Biochemist: What surface does this antibody Fv cover on our target, a DUF1902 domain-containing protein from Eremococcus coleocola?

Structural biologist: Neighbouring loops, their flanking strands and part of a helix, where acidic side chains mix with polar and hydrophobic ones. All structures and outcomes here are computed from modelled interfaces, not measured.

Biochemist: Numbering runs sequentially along each chain.

The target is: MYYYFEKNKGKWHVKLDGKDKDLLDSFLQVEGASFADLIMDAIQEVKTSRQKSEFSGNTFSLNLDSNQALISDELGEQEIKLTSQDFISIFLFWSRLSRR

The starting Fv, our first template, is: VH: QVQLQQSDAELVKPGASVKISCKASGYTSKDNYIHWAKQKPEQGLEWIGYINIEDGKAKYNEKFKGKATLTADKSSSTAYMQLNSLTSEDSAVYFCKRHPRPHWGQGTTLTVSS VL: DIQMTQSPASLSVSVGETVTITCRASENIGYNMAWYQQKQGKSPQLLVYALYLRKDGVPSRFSGSGSGTQYSLKINSLQSEDFGSYYCQHLDLSLWTFGGGTRLEIK

This is the structural model for those sequences.
Amino acid sequence: MYYYFEKNKGKWHVKLDGKDKDLLDSFLQVEGASFADLIMDAIQEVKTSRQKSEFSGNTFSLNLDSNQALISDELGEQEIKLTSQDFISIFLFWSRLSRR
Amino acid sequence: QVQLQQSDAELVKPGASVKISCKASGYTSKDNYIHWAKQKPEQGLEWIGYINIEDGKAKYNEKFKGKATLTADKSSSTAYMQLNSLTSEDSAVYFCKRHPRPHWGQGTTLTVSS
Amino acid sequence: DIQMTQSPASLSVSVGETVTITCRASENIGYNMAWYQQKQGKSPQLLVYALYLRKDGVPSRFSGSGSGTQYSLKINSLQSEDFGSYYCQHLDLSLWTFGGGTRLEIK
């Protein structure tokens, strides 16, 4: 999956090669700062136990297993899937950028 | 298909109690929350509280504690709101709303009249 | 507990004008803002959620924004079907607060 990060108005955004909606970036902006530790817990659970994990925020939810990340925009009734490897890499890097 | 079906309009006397139902259909394991809101004629929305149909746990807006009691029947996927000690101030349309999916019931009109 | 102060309470405007409705929150609520449109006799309908995301089917003339304690819904080039009432809402996992509403009428 092709992606890059750019800084806009003091916040880091992920940009994906894809459709009109960037649900992954919206997930990061809406849930990432407030719930970073809970999302990290879900990631760590998959990495150590290789079992399913989940996170539910105010707007989005994440279902994660060894192979897939499913990010659901619950209020918008839409979702995106990506490999768990891609999701974990993107979230870890975004989180490091945003904590600076 | 259909998300939330509320019970019919009620006409009741002051001091009585009423129980309004909200039957949920087509929900997923994540759509367990039913929120309730009050809207008096020509006025805004007030949040009453929610109930989780799966475990029966409810939370209330402090303003509505003692006025409203939220219950649920898991087997029929139905949430209930009982309103006690009715006065004319309770005359309103009452909506249920599913969460996290943003679907509203059609509203139940309550008229409290002597 | 979050309080939401919505303004104006009512607004009379012509088709084609641009409208801004505001909500002031008692504290910074970040992205936990939603906007609803309600036609008379109908249930509310979600327009904008997560501060700035439009629900599918909502025209691009609707936009949400905000920072700090100030939040806005903007309607560019008002259409005749946009008249009705509008409500802001703060929501988190267990607490909801609605603004007092704005009635948008044809001038």

Does heavy P100→F/light Y49→G disrupt association with the target?

Structural biologist: Yes, severe disruption is predicted. Heavy P100, in CDR-H3, rests against target E74. Light Y49, a framework residue, covers target T59, D73, L75 and G76 and hydrogen-bonds to D73 and Q78. Glycine removes that whole side chain, but the mutant has no reliable pose, and either edit could be responsible.

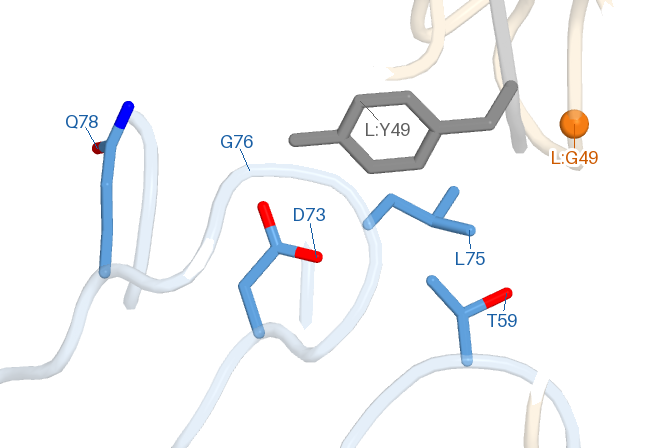
Light Y49→G beside target T59, D73, L75, G76 and Q78, with the old side chain gray, the new orange and the target blue. In every panel, a dashed line is a polar contact in that particular model; some don't hold up in repeat predictions, and the text doesn't count them.

Biochemist: Would light L91→G/D92→I hurt how the binder sticks?

Structural biologist: Yes, it's predicted to hurt badly, leaving no credible pose. Both CDR-L3 residues only graze target N58, and light L91 also brushes L75. Such faint contacts don't explain the loss; perhaps the loop's shape suffers.

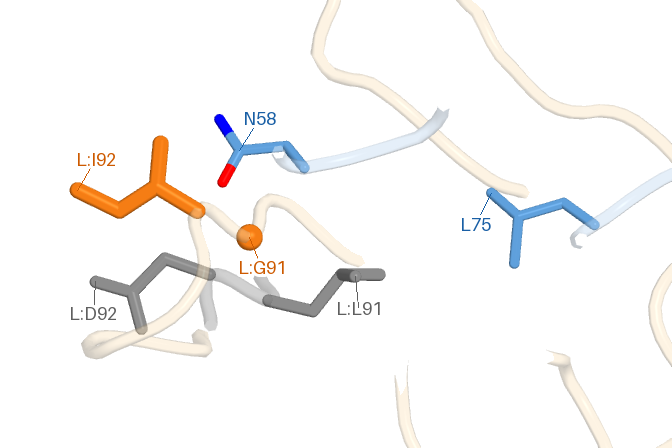
Light L91→G/D92→I near target N58 and L75.

Biochemist: What do you predict for complex formation with heavy D31→N/Y33→R?

Structural biologist: It should be favoured, and this becomes the template. Neither original CDR-H1 residue holds a steady contact, nor does the new arginine, but heavy N31 hydrogen-bonds to target S56. Heavy H99 also gains a hydrogen bond to the target's N58 backbone, and light L93 meets F35. Making the loop more positive may suit this acidic surface.

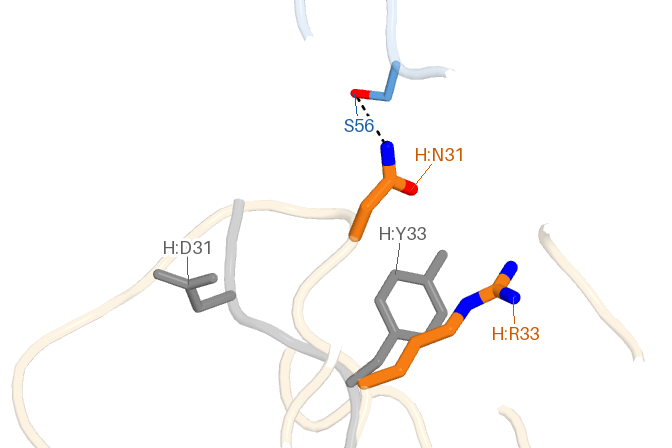
Heavy D31→N/Y33→R near target S56, with the old binder laid onto the new pose.

Biochemist: Is heavy H103→R/light Y31→S likely to strengthen binding?

Structural biologist: No, it's expected to weaken it. In CDR-H3, arginine turns a hydrogen bond with target E77 into a salt bridge. But in CDR-L1, tyrosine hydrogen-bonds to target K11 and lies against helix residues Q29 and V30, whereas serine reaches only V30. That lost coverage may outweigh the added charge.

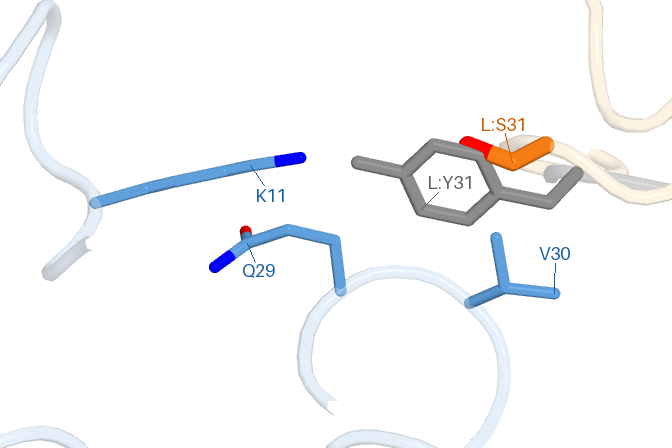
Light Y31→S beside target K11, Q29 and V30.

Biochemist: Does heavy H99→N/light Y49→F disrupt association?

Structural biologist: Yes, drastically in the prediction, which finds no dependable pose. Heavy H99, in CDR-H3, bonds to the target's N58 backbone, which the shorter asparagine might miss. Phenylalanine keeps the ring of light Y49 but lacks a hydroxyl for target D73. Either loss might matter.

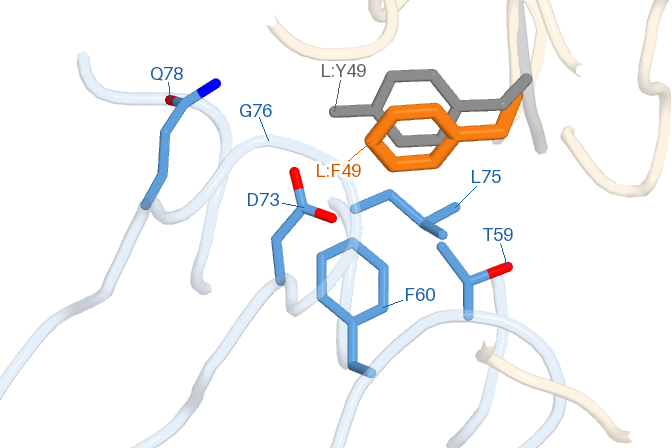
Light Y49→F among target T59, D73, L75, G76 and Q78.

Biochemist: Would heavy Y27→V/K30→Q hurt binding?

Structural biologist: Yes, it's predicted to hurt. In the template these CDR-H1 residues merely brush target E74 and E54, respectively, and neither replacement makes steady contact. Heavy H99 loses its backbone hydrogen bond too, so the damage may be indirect.

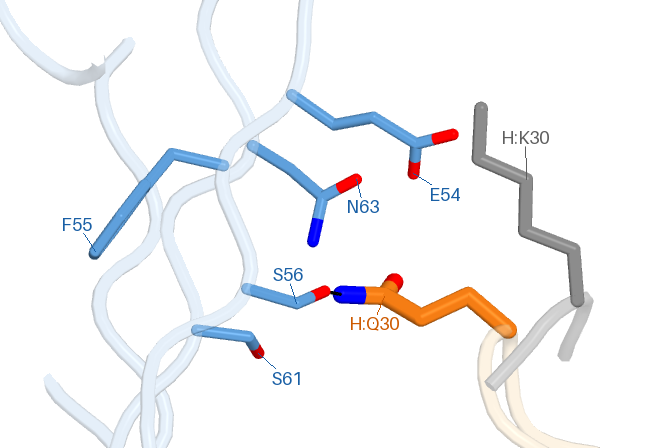
Heavy K30→Q near target E54, S56 and S61.

Biochemist: How does heavy Y27→F/light Y31→G affect complex formation?

Structural biologist: It's predicted to be disfavoured. Heavy F27 drops the faint contact with target E74, while light G31 gives up K11 and Q29 and scarcely reaches V30. New CDR-L2 contacts evidently don't compensate. As with serine, this suggests the helix suits a large side chain there.

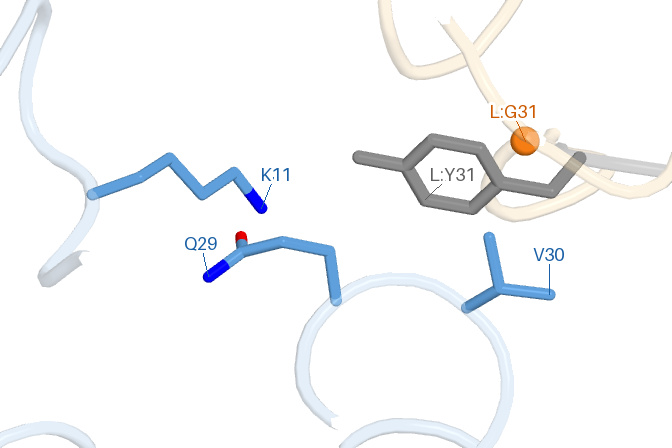
Light Y31→G beside target K11, Q29 and V30.

Biochemist: Is heavy K30→I/light D92→N/L93→I likely to strengthen binding?

Structural biologist: Yes, that's the prediction, so all these edits join the template. Heavy I30 settles against target E54 and light N92 against N58, where their predecessors hardly touched. Light I93, in CDR-L3, keeps its G57 contact and backbone hydrogen bond to N58, though it loses packing with F35 and N58. Closer fit and the removal of a negative charge may both help, but no edit is isolated.

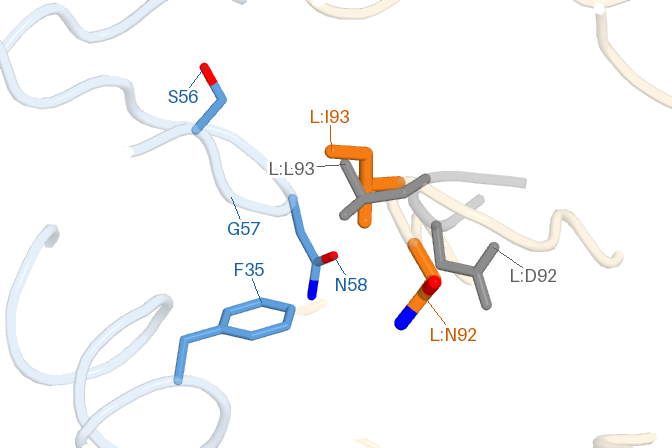
Light D92→N/L93→I beside target F35, S56, G57 and N58.

Biochemist: Does light Y49→F/L53→V/D56→V disrupt association?

Structural biologist: Yes, the predicted disruption is severe, with no trustworthy pose. In CDR-L2, light L53 only skims target S26 and D73, and light D56 has no steady partner. Suspicion falls again on the missing tyrosine hydroxyl, since light Y49 hydrogen-bonds to target D73 and Q78.

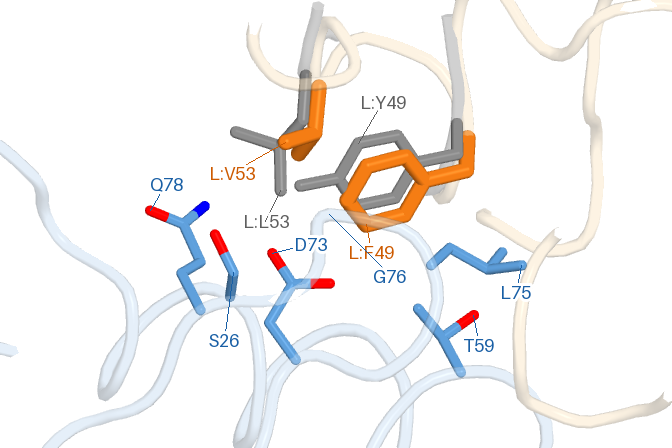
Light Y49→F/L53→V near target S26, D73, L75 and Q78, with the mutant laid onto the template's pose.

Biochemist: Would heavy P100→M/R101→K hurt binding?

Structural biologist: Yes, it's predicted to hurt greatly. Methionine leaves target E74 for the stretch around S56 to S61, and the pose shifts. Arginine's broad charged group pairs with both target E74 and E77, while lysine holds only E74. Proline's rigidity may be what aims CDR-H3 at those acids.

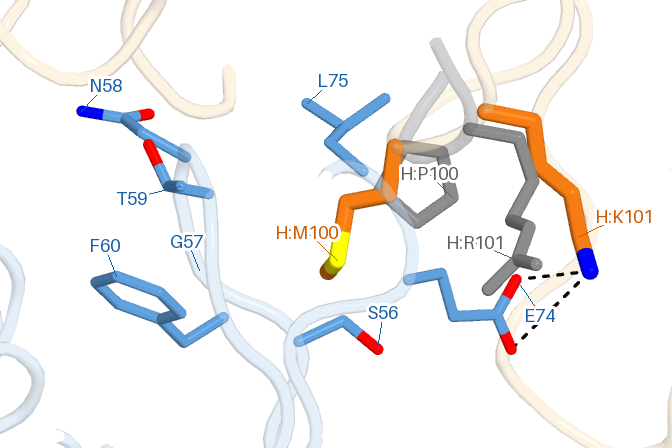
Heavy P100→M/R101→K among target S56, G57, T59, F60 and E74.

Biochemist: What's your prediction for heavy P100→M/light L53→R?

Structural biologist: Complex formation should be strongly disfavoured. Light R53 gains a salt bridge to target D22 and a hydrogen bond to S26, but methionine again moves toward S56 and F60. Heavy R101 loses target E77 even though it is unedited, which points toward the proline's removal.

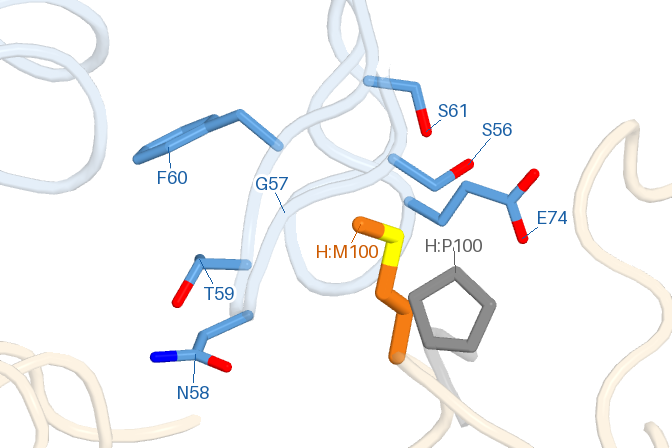
Heavy P100→M beside target S56, G57, T59, F60 and E74.

Biochemist: Is heavy P102→F/light Y49→G likely to strengthen binding?

Structural biologist: No, it's expected to weaken it greatly, and no convincing pose emerges. Heavy P102, in CDR-H3, nestles against target L75 and E77. Phenylalanine might crowd that spot, while glycine strips away the tyrosine covering L75 and its neighbours.

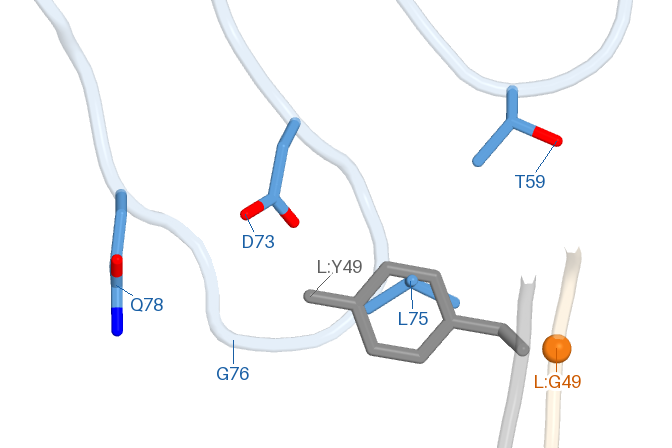
Light Y49→G beside target T59, D73, L75, G76 and Q78.

Biochemist: Does heavy A58→T/P100→M/light L53→R disrupt association?

Structural biologist: Yes, heavy disruption is predicted. Heavy position 58, in CDR-H2, has no steady contact with either side chain. Light R53 again reaches target D22 and S26, methionine again abandons E74, and heavy R101 loses E77. Threonine offers no rescue.

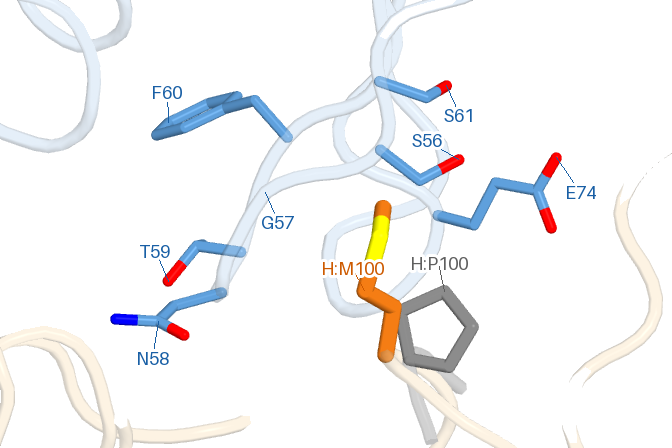
Heavy P100→M near target S56, F60, S61 and E74.

Biochemist: Would heavy P102→V/light K55→R hurt binding?

Structural biologist: No, the prediction shows no real effect, so the template stays. Valine keeps target L75 but loses E77. The salt bridge from light K55, in CDR-L2, to E77 disappears, as do the bonds from heavy R101 and H103 to that glutamate. New hydrogen bonds from heavy S29 and N31 to target E54 and S56 may compensate.

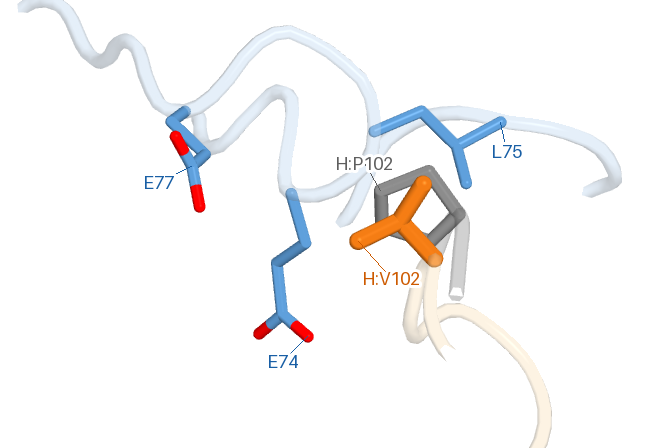
Heavy P102→V beside target E74, L75 and E77.

Biochemist: What happens to complex formation with light L53→Q/S94→N?

Structural biologist: It's predicted to be favoured, and both edits enter the template. Where leucine only skims target S26, glutamine's amide hydrogen-bonds to it. Light position 94, in CDR-L3, has no steady contact before or after, and heavy I30 gains a backbone hydrogen bond to target E54. Glutamine is the more obvious contributor, though that is an inference.

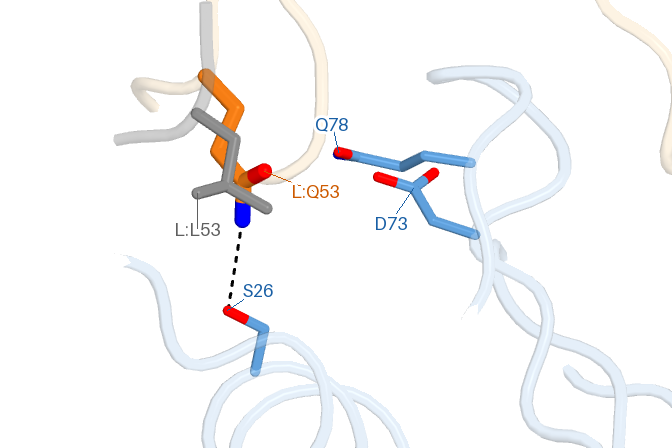
Light L53→Q near target S26, D73 and Q78.

Biochemist: Is heavy T28→Y/R101→L likely to strengthen binding?

Structural biologist: No, it's predicted to weaken it sharply. Heavy position 28, in CDR-H1, lacks a steady partner either way. Leucine cannot replace arginine's salt bridges to target E74 and E77, and heavy P102 and H103 also lose E77. Leaving both acids without the arginine is the likely cost.

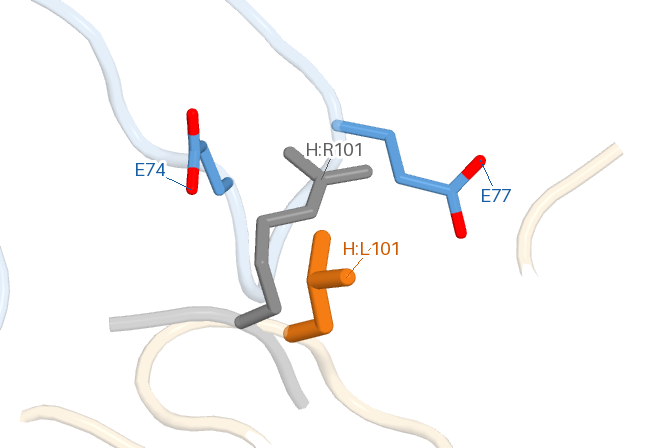
Heavy R101→L beside target E74 and E77.

Biochemist: Does light Y31→Q/Y49→V disrupt association?

Structural biologist: Yes, severely in the model, which cannot place the binder reliably. Glutamine removes the ring lying against target Q29 and V30. Valine is probably too short to span T59 and the loop around L75, and it cannot offer D73 a side-chain hydrogen bond.

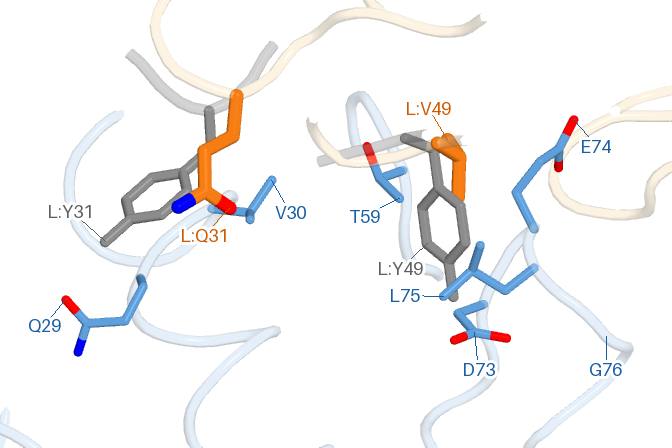
Light Y31→Q/Y49→V near target Q29, V30, T59, D73 and L75.

Biochemist: Which design is best overall?

Structural biologist: The one carrying heavy K30→I/D31→N/Y33→R and light L53→Q/D92→N/L93→I/S94→N. It is predicted to bind far better than the start, with a confidently modelled interface.

Its sequence is: VH: QVQLQQSDAELVKPGASVKISCKASGYTSINNRIHWAKQKPEQGLEWIGYINIEDGKAKYNEKFKGKATLTADKSSSTAYMQLNSLTSEDSAVYFCKRHPRPHWGQGTTLTVSS VL: DIQMTQSPASLSVSVGETVTITCRASENIGYNMAWYQQKQGKSPQLLVYALYQRKDGVPSRFSGSGSGTQYSLKINSLQSEDFGSYYCQHLNINLWTFGGGTRLEIK

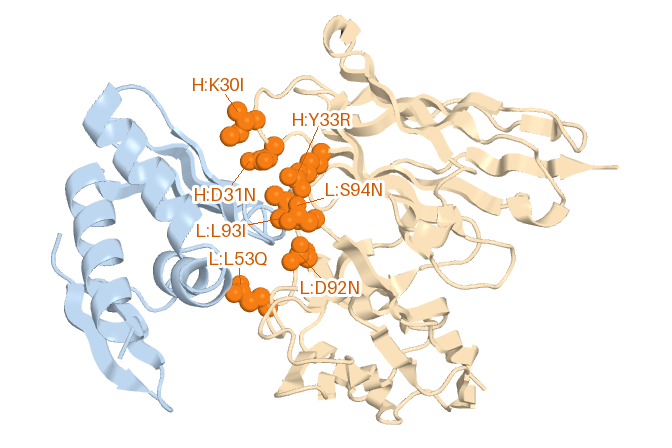
The whole final complex, with the target pale blue, the binder pale orange and side chains that differ from the start as orange spheres.

Biochemist: So what does this target want from a binder?

Structural biologist: Around target D73 to E77, the predictions favour tyrosine at light 49, proline at heavy 100 and arginine at heavy 101, supplying a ring with a hydroxyl, a constrained loop and positive charge. Heavy 102 can be proline or, in one pairing, valine. The helix suits tyrosine at light 31 and a hydrogen-bonding glutamine at light 53. Along target E54 to N58, they favour heavy I30, N31 and H99 with light N92 and I93, combining close packing with hydrogen bonds, several involving backbone.

Avoid shrinking either light-chain tyrosine, removing the hydroxyl at light 49, replacing heavy P100 or R101, or stripping light L91 to glycine. An added salt bridge is no guarantee of better predicted binding. Since every mutant combines edits, each of these preferences remains an inference.